# Side-chain swaps in a nanobody against a response regulatory domain

The surface this nanobody covered was part helix and part loop. On the target, a response regulatory domain-containing protein, a helix presented a tyrosine and a methionine among acidic side chains, while a neighboring loop offered leucine, valine, glycine and proline.

Target sequence: MPTASILVLEDEDLIRDLLTTVLEDAGFKVTAFQTADQGCDFLETHPGEVNMVVSDIRMPGKMDGYDLSMLAAERWPALPILLTSGFSGRDLVLGPNVEFLPKPWTSERLLNKVNKSLHIH

Starting nanobody: QWQLVESGGGLVQAGGSLRLSCTASGFTVSTYHTGWYRQTAGNEREWVAFIFTSGSTNYADSVKGRFTISRDNAKNTVYLQMNSLKPEDTAVYYCATWRRVGGEHLGYWGQGTPVTVSS

Here is the predicted structure of the unmutated complex.
């Protein structure tokens, strides 16, 4: 029985570790990077291996998490993406298959969003 | 001044059709990703259909096979053709655009056009 694989993109070490711990405790396989650029490279070189992305919006590099969400919505249309931010996303235009989770979040709210996104596929 | 204006909403009976239009002024719509969204009272806006600058399209599961998004570059307009309408399609429909310009995420929303589907 395959375990769902989640790609986590978060530049803050403590938040990245927390995301990984919560998701692994819920039974997911987690691969984590500090940048959206690294996440994009991983998606390109591991086709079909990632079932969902959880990404912060603001990260250093060429692209941020929002850029990745739009690229991925076109390139990998079945790949659900959950964007996190401490910034209000009220006027943010979200692409297809993209959900938003404002910080601060609870484990319960994170897992509810993740479980919802993974059932859509 | 940069604007998106939706039109074509109204009252229609279940099983009927409507065509929504989203016309851009002040910018070229084909250089932006464009989507249709809808909102019922007390709920968040939900994504309905999306057309990328490449021309690729994607649809929410709830509307696949019934709705079609298209773009007419000569009229600077994006359309949503809504067929086989159901009462649950009743909502205010919005179009929105997005692109990245100079490191900023630039997006515009229309004012919304109400659609009511009656039995």
């Amino acid at each position: 029985m395959p375990t769902a694989s989640i790609l986590v993109l978060e530049d803050e070490d403590l938040i990245r570790d927390l995301l990984t711990t919560v998701l692994e405790d819920a039974g997911f396989k987690v691969t984590a990077f500090q940048t959206a650029d690294q996440g994009c490279d991983f998606l390109e070189t591991h086709p079909g291996e990632v079932n969902m992305v959880v990404s912060d919006i603001r990260m250093p590099g060429k692209m941020d998490g929002y850029d990745l969400s739009m690229l991925a919505a076109e390139r990998w249309p079945a790949l659900p993406i959950l964007l996190t931010s401490g910034f209000s996303g009220r006027d943010l235009v979200l692409g297809p298959n993209v959900e938003f989770l404002p910080k601060p979040w609870t484990s319960e709210r994170l897992l509810n969003k993740v479980n919802k996104s993974l059932h859509i596929h | 001044q940069w604007q998106l204006v939706e039109s074509g909403g109204g009252l229609v009976q279940a099983g009927g059709s409507l065509r929504l239009s989203c016309t851009a002024s002040g910018f070229t719509v084909s250089t932006y990703h464009t989507g249709w969204y809808r909102q019922t009272a007390g709920n968040e806006r939900e994504w309905v259909a999306f057309i990328f600058t490449s021309g690729s399209t994607n649809y929410a599961d709830s509307v696949k096979g019934r709705f079609t998004i298209s773009r007419d570059n000569a009229k600077n307009t994006v359309y949503l053709q809504m067929n086989s309408l159901k009462p649950e399609d009743t909502a205010v429909y919005y179009c929105a655009t997005w692109r990245r310009v100079g490191g900023e995420h630039l997006g515009y929303w229309g004012q919304g056009t109400p659609v009511t589907v009656s039995s």

Every structure and every effect on binding described here was computed, not measured. Residues are numbered sequentially along each chain, not by an antibody scheme.

In the starting model, the binder's CDR2 lay across target M70, A73, E74, G95 and P96, and its CDR3 met target D64, Y66, D67, M70 and V93. Binder framework residues Y37, W47 and W109 rested against the loop. A script chose the swaps, and each candidate was built on the running best and compared with it.

## F50L

Binder F50, in CDR2, lay against target M70, G95 and P96, spanning helix and loop. With leucine in its place, the candidate scored far below the start.

No reliable binding pose emerged, so there were no new contacts to inspect. Leucine is hydrophobic but smaller and branched, which suggests that greasiness alone could not replace the flat ring.

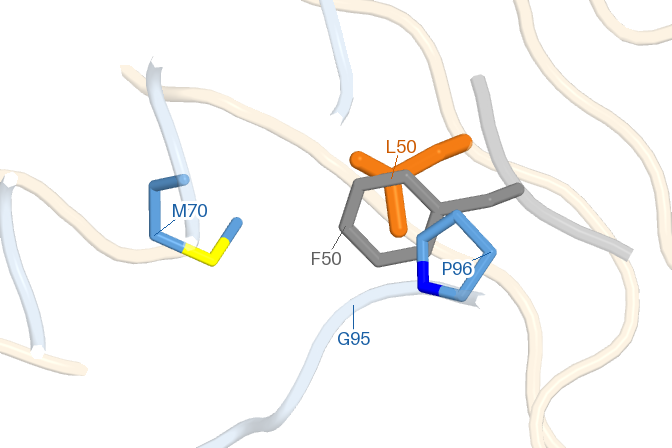
The F50L swap beside target M70, G95 and P96, with the old side chain in gray, the new one in orange and target residues in blue. Each close-up shows one of several predicted models, with close polar atoms joined by dashes; the text goes by what most predictions agree on, which may be fewer bonds.

## F50Q

The next swap put glutamine at the same binder position, where phenylalanine touched target M70, G95 and P96. Predicted affinity decreased sharply, and F50 stayed.

Again the nanobody could not be placed with confidence. A flexible, polar amide was probably a poor match for this largely nonpolar patch.

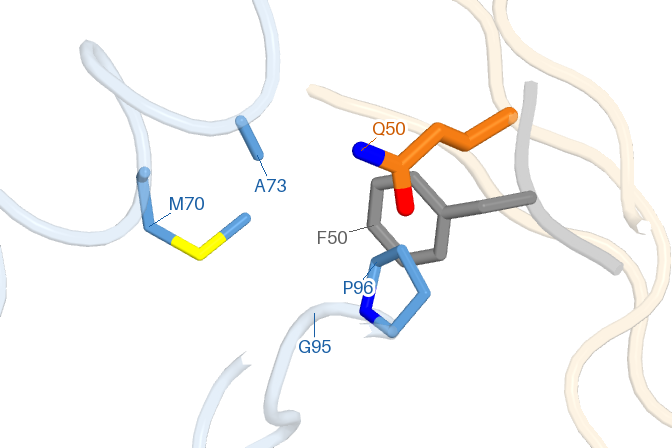
The F50Q swap with target M70, A73, G95 and P96.

## F52V

Another CDR2 ring, binder F52, rested on target A73, E74 and P96. Exchanging it for valine was expected to hurt badly, so the start remained the running best.

The modelled complex was too uncertain to read. Valine may simply have been too short to reach both the helix and the proline.

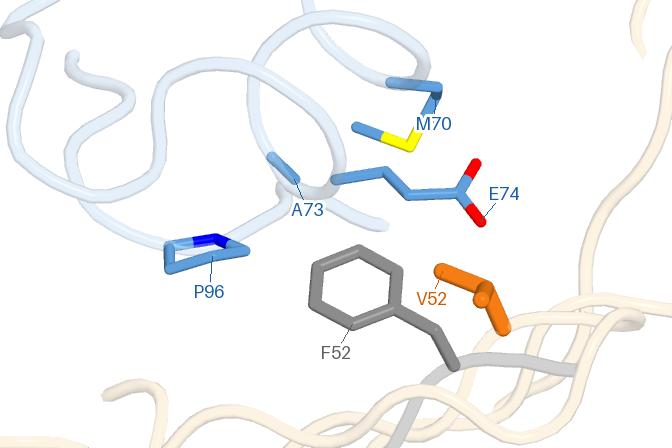
The F52V swap near target M70, A73, E74 and P96.

## N58V

Binder N58, also in CDR2, touched target P96 and was swapped for valine. This candidate scored about level with the start and was not carried forward.

Valine leaned on the same proline. That contact apparently accepted a polar or a nonpolar side chain of similar size.

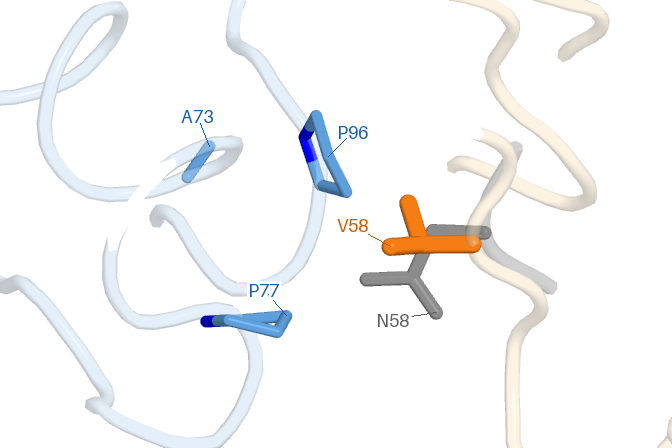
The N58V swap with target A73, P77 and P96.

## F52Y/S54N

This candidate added a hydroxyl to binder F52, which sat against target A73, E74 and P96, and put asparagine in place of binder S54, which hydrogen-bonded to E74. It underperformed in silico by a wide margin and was dropped.

There was no trustworthy pose. The hydroxyl could have crowded the helix, or asparagine could have disturbed the bond to E74, but the two effects could not be separated.

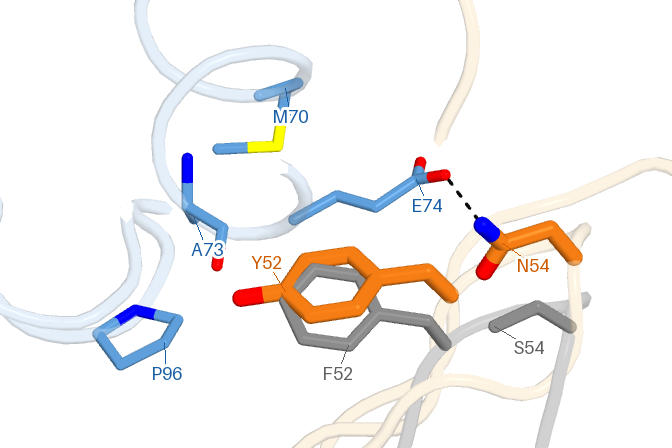
The F52Y/S54N swaps beside target M70, A73, E74 and P96.

## W98Y

In CDR3, binder W98 hydrogen-bonded to target Y66 and pressed against Y66, M70 and V93. With tyrosine there, predicted affinity increased greatly, and the candidate became the running best.

Y98 touched the same three residues but did not keep the hydrogen bond, so the contacts alone did not explain the gain. One possibility is that the smaller ring fitted more comfortably between helix and loop while still reaching both.

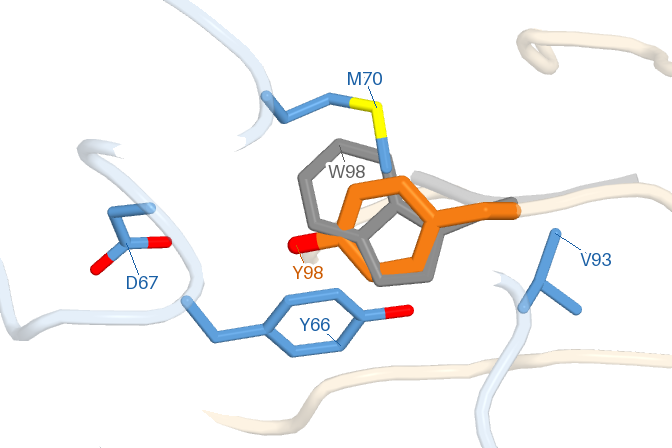
The W98Y swap among target Y66, D67, M70 and V93.

## Y98K

Lysine then replaced binder Y98, the ring lying against target Y66, M70 and V93. The swap was expected to reduce affinity, and tyrosine was kept.

K98 retained only the contact with Y66. Elsewhere, binder Y37 gained contact with target V93, and binder E104 formed a salt bridge with the target's R58. Binder R100 gained a salt bridge to target D64 but stopped packing against D67. The added charge pairs apparently could not make up for a ring that reached M70 and V93.

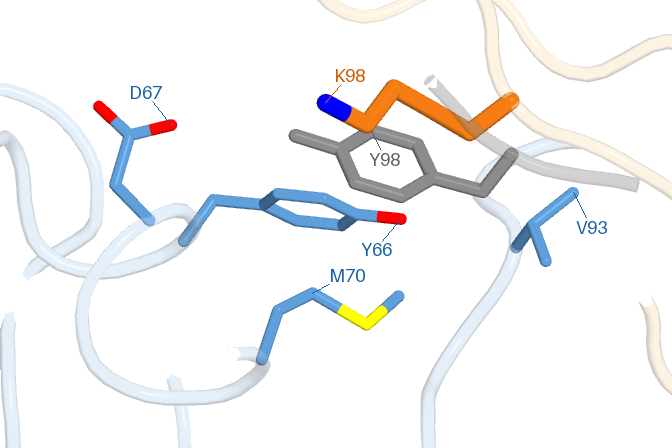
The Y98K swap among target Y66, D67, M70 and V93.

## S56T/N58R

In the running best, binder S56 touched and hydrogen-bonded to target E74, while binder N58 touched target P96. Changed to threonine and arginine respectively, they gave a candidate that outperformed it in silico. Both swaps were carried forward alongside W98Y.

T56 made the same contacts as serine. R58 kept P96, reached target P77 and hydrogen-bonded to the backbone of E74. Arginine's reach was a plausible source of the gain, although this pair alone could not establish that.

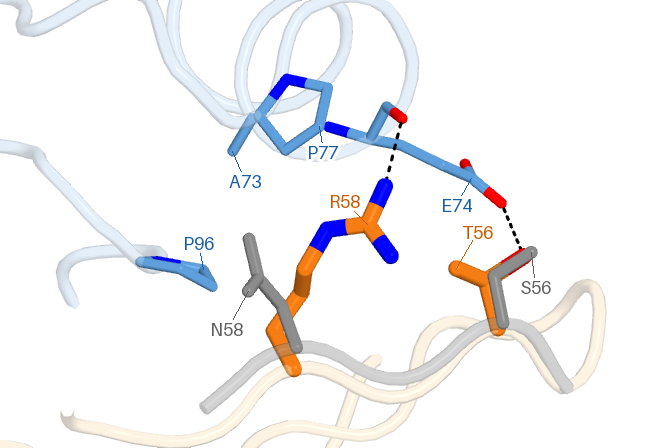
The S56T/N58R swaps with target A73, E74, P77 and P96.

## F50V

Binder F50 still covered target M70, G95 and P96 when it was swapped for valine. The result scored far below the running best and was set aside.

V50 made no consistent contact with the target. Binder F52 and R58 also lost target P96, and binder R100 no longer packed against D67, though binder H105 gained packing against target D64. The ring at position 50 may therefore have helped seat its neighbors as well.

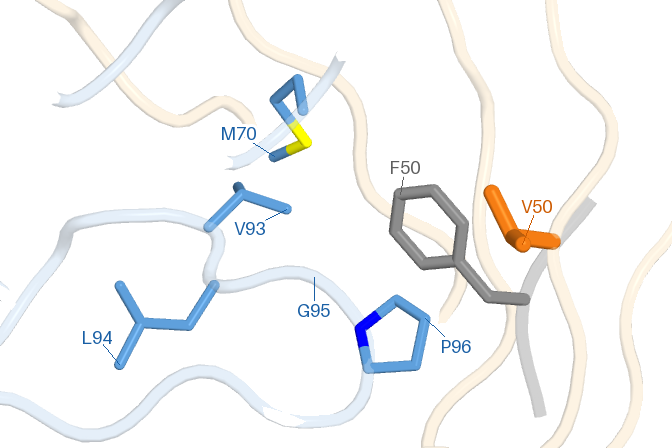
The F50V swap beside target M70, V93, L94, G95 and P96.

## R100K

Binder R100, in CDR3, lay against target D67 and formed a salt bridge with it. A swap to lysine left predicted affinity essentially unchanged, and the running best kept its arginine.

K100 reproduced both interactions. A positive charge on a long side chain seemed to serve equally well in either form.

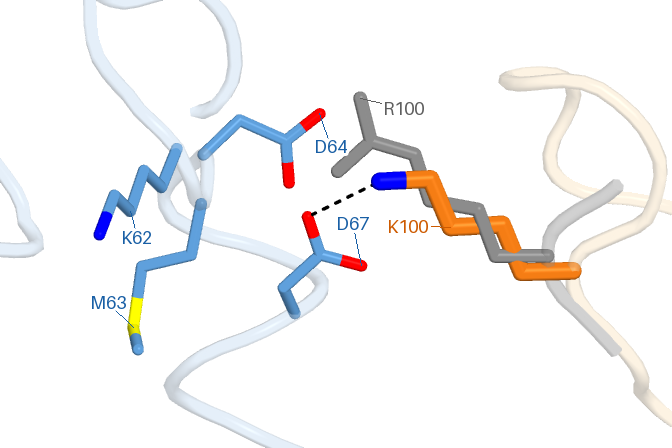
The R100K swap near target K62, M63, D64 and D67.

## F50M/R100Y

Here methionine replaced binder F50, the partner of target M70, G95 and P96, and tyrosine replaced binder R100, the partner of target D67. Together the swaps were expected to hurt, and neither was kept.

M50 held only M70, and Y100 merely grazed target D64, with no salt bridge to D67. Binder F52 and R58 lost P96, while binder E104 paired with the target's R58. A looser hold on the proline, the missing charge, or both could have caused the decline.

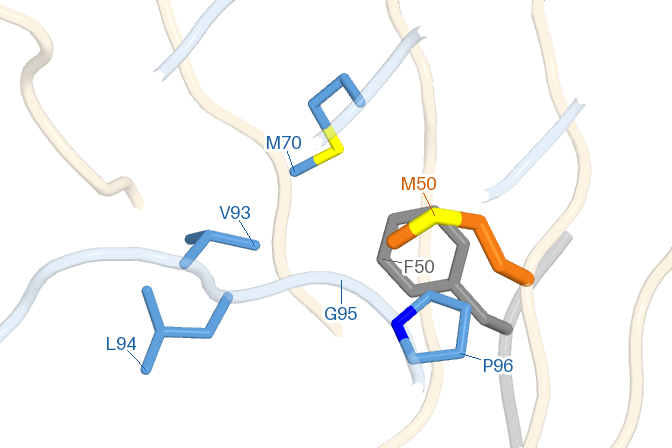
The F50M swap beside target M70, V93, L94, G95 and P96.

## G107F

Binder G107, in CDR3, only brushed target V93. Putting phenylalanine there was expected to enhance affinity, and this candidate took over as the running best.

The new ring nestled against target Y66, L92 and V93. It probably filled space that glycine had left empty, burying nonpolar surface on both helix and loop.

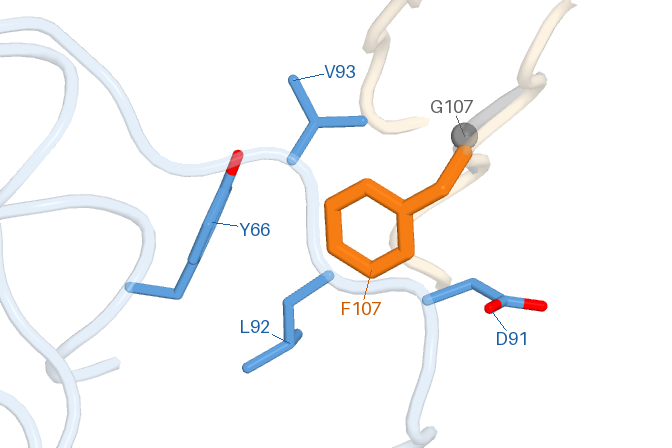
The G107F swap with target Y66, D91, L92 and V93.

## F107I

Isoleucine was tried in place of binder F107, which contacted target Y66, L92 and V93. Predicted affinity decreased, so phenylalanine stayed.

I107 reached Y66 and L92 but not V93, and binder Y98 gained a hydrogen bond to target D67. The branched side chain likely covered less of the patch than the ring had.

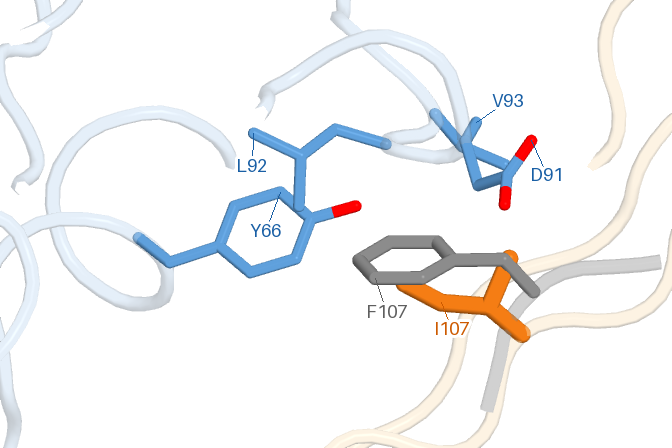
The F107I swap with target Y66, D91, L92 and V93.

## F52D/F107M

Two binder rings changed together: F52, against target A73, E74 and P96, became aspartate, and F107, against target Y66, L92 and V93, became methionine. The candidate scored far below the running best and was discarded.

No dependable pose was found. Aspartate would have put a negative charge near E74 while removing a ring, a plausible penalty, but the methionine could also have contributed.

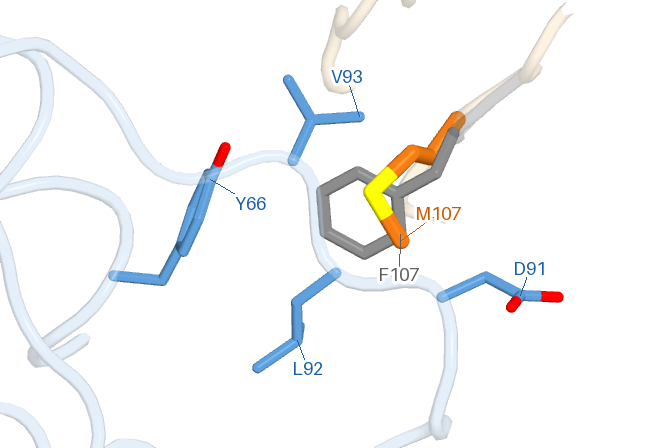
The F107M swap, laid onto the earlier design's pose, with target Y66, D91, L92 and V93.

## R58V

Binder R58 touched target P77 and P96 and hydrogen-bonded to the backbone of target E74. With valine instead, the candidate underperformed in silico, and arginine was retained.

V58 still touched both prolines but lost the hydrogen bond. Binder Y37 gained packing against target L94, as did binder F107 against D91. Since valine had earlier matched asparagine, and neither made that backbone bond, it was a likely source of arginine's advantage.

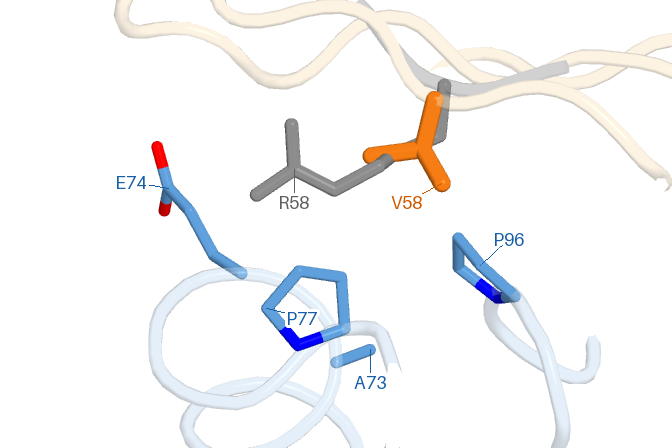
The R58V swap near target A73, E74, P77 and P96.

## R58N/F107Q

This candidate returned binder R58, which engaged target E74, P77 and P96, to asparagine, and changed binder F107, against target Y66, L92 and V93, to glutamine. The pair was expected to reduce affinity and was not adopted.

N58 touched only P96. Q107 kept all three of the ring's partners and added hydrogen bonds to Y66 and the backbone of V93, while binder Y37 lost its contact with V93. Losing arginine might have explained the drop, so glutamine's own effect remained unresolved.

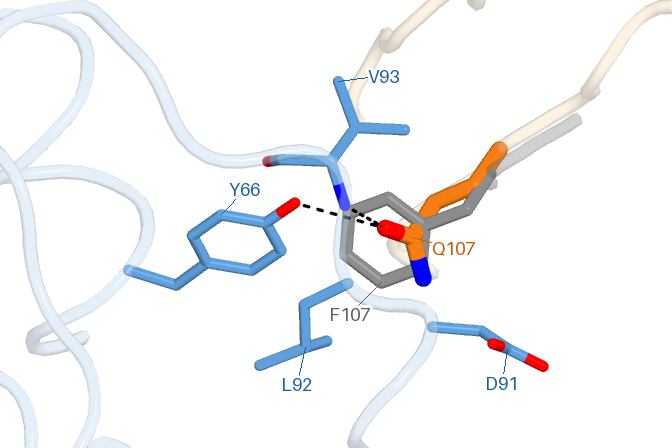
The F107Q swap with target Y66, D91, L92 and V93.

## S56T/N58R/W98Y/G107F

The best design overall combined S56T/N58R/W98Y/G107F. It scored far above the start, and its interface was predicted with confidence.

Final nanobody: QWQLVESGGGLVQAGGSLRLSCTASGFTVSTYHTGWYRQTAGNEREWVAFIFTSGTTRYADSVKGRFTISRDNAKNTVYLQMNSLKPEDTAVYYCATYRRVGGEHLFYWGQGTPVTVSS

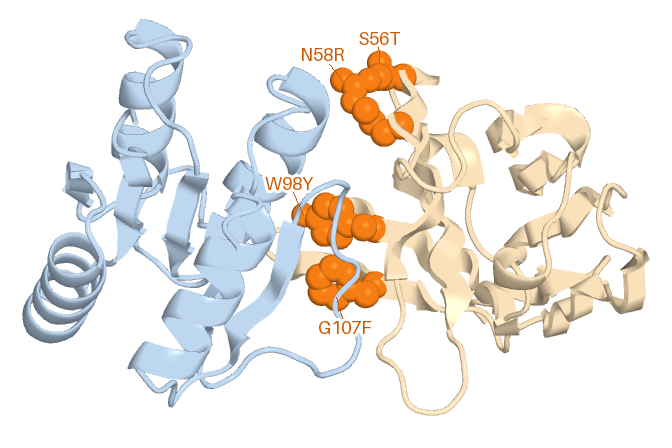
The whole final complex, with the target in pale blue, the binder in pale orange and the side chains that differ from the start as orange spheres.

## What this target wants from a binder

The predictions favored aromatic rings that spanned the target's helix and loop. In CDR2, these were binder F50 against target M70, G95 and P96, and binder F52 against target A73, E74 and P96. In CDR3, tyrosine at position 98 was preferred over tryptophan or lysine against target Y66, M70 and V93. Phenylalanine at 107 was preferred over glycine or isoleucine beside target Y66, L92 and V93.

Around those rings, the favored design met the target's acidic residues with polar partners. Binder S54 and T56 hydrogen-bonded to target E74, and binder R58 reached its backbone. Either arginine or lysine at binder position 100 paired with target D67. Framework residues Y37, W47 and W109 also lined the interface, though they were never varied.

The predictions argued most strongly against trading the rings at binder positions 50 and 52 for small aliphatic side chains, or F50 for glutamine. They also gave little reason to chase hydrogen bonds or salt bridges at the expense of ring packing, since candidates that made that trade scored below the running best.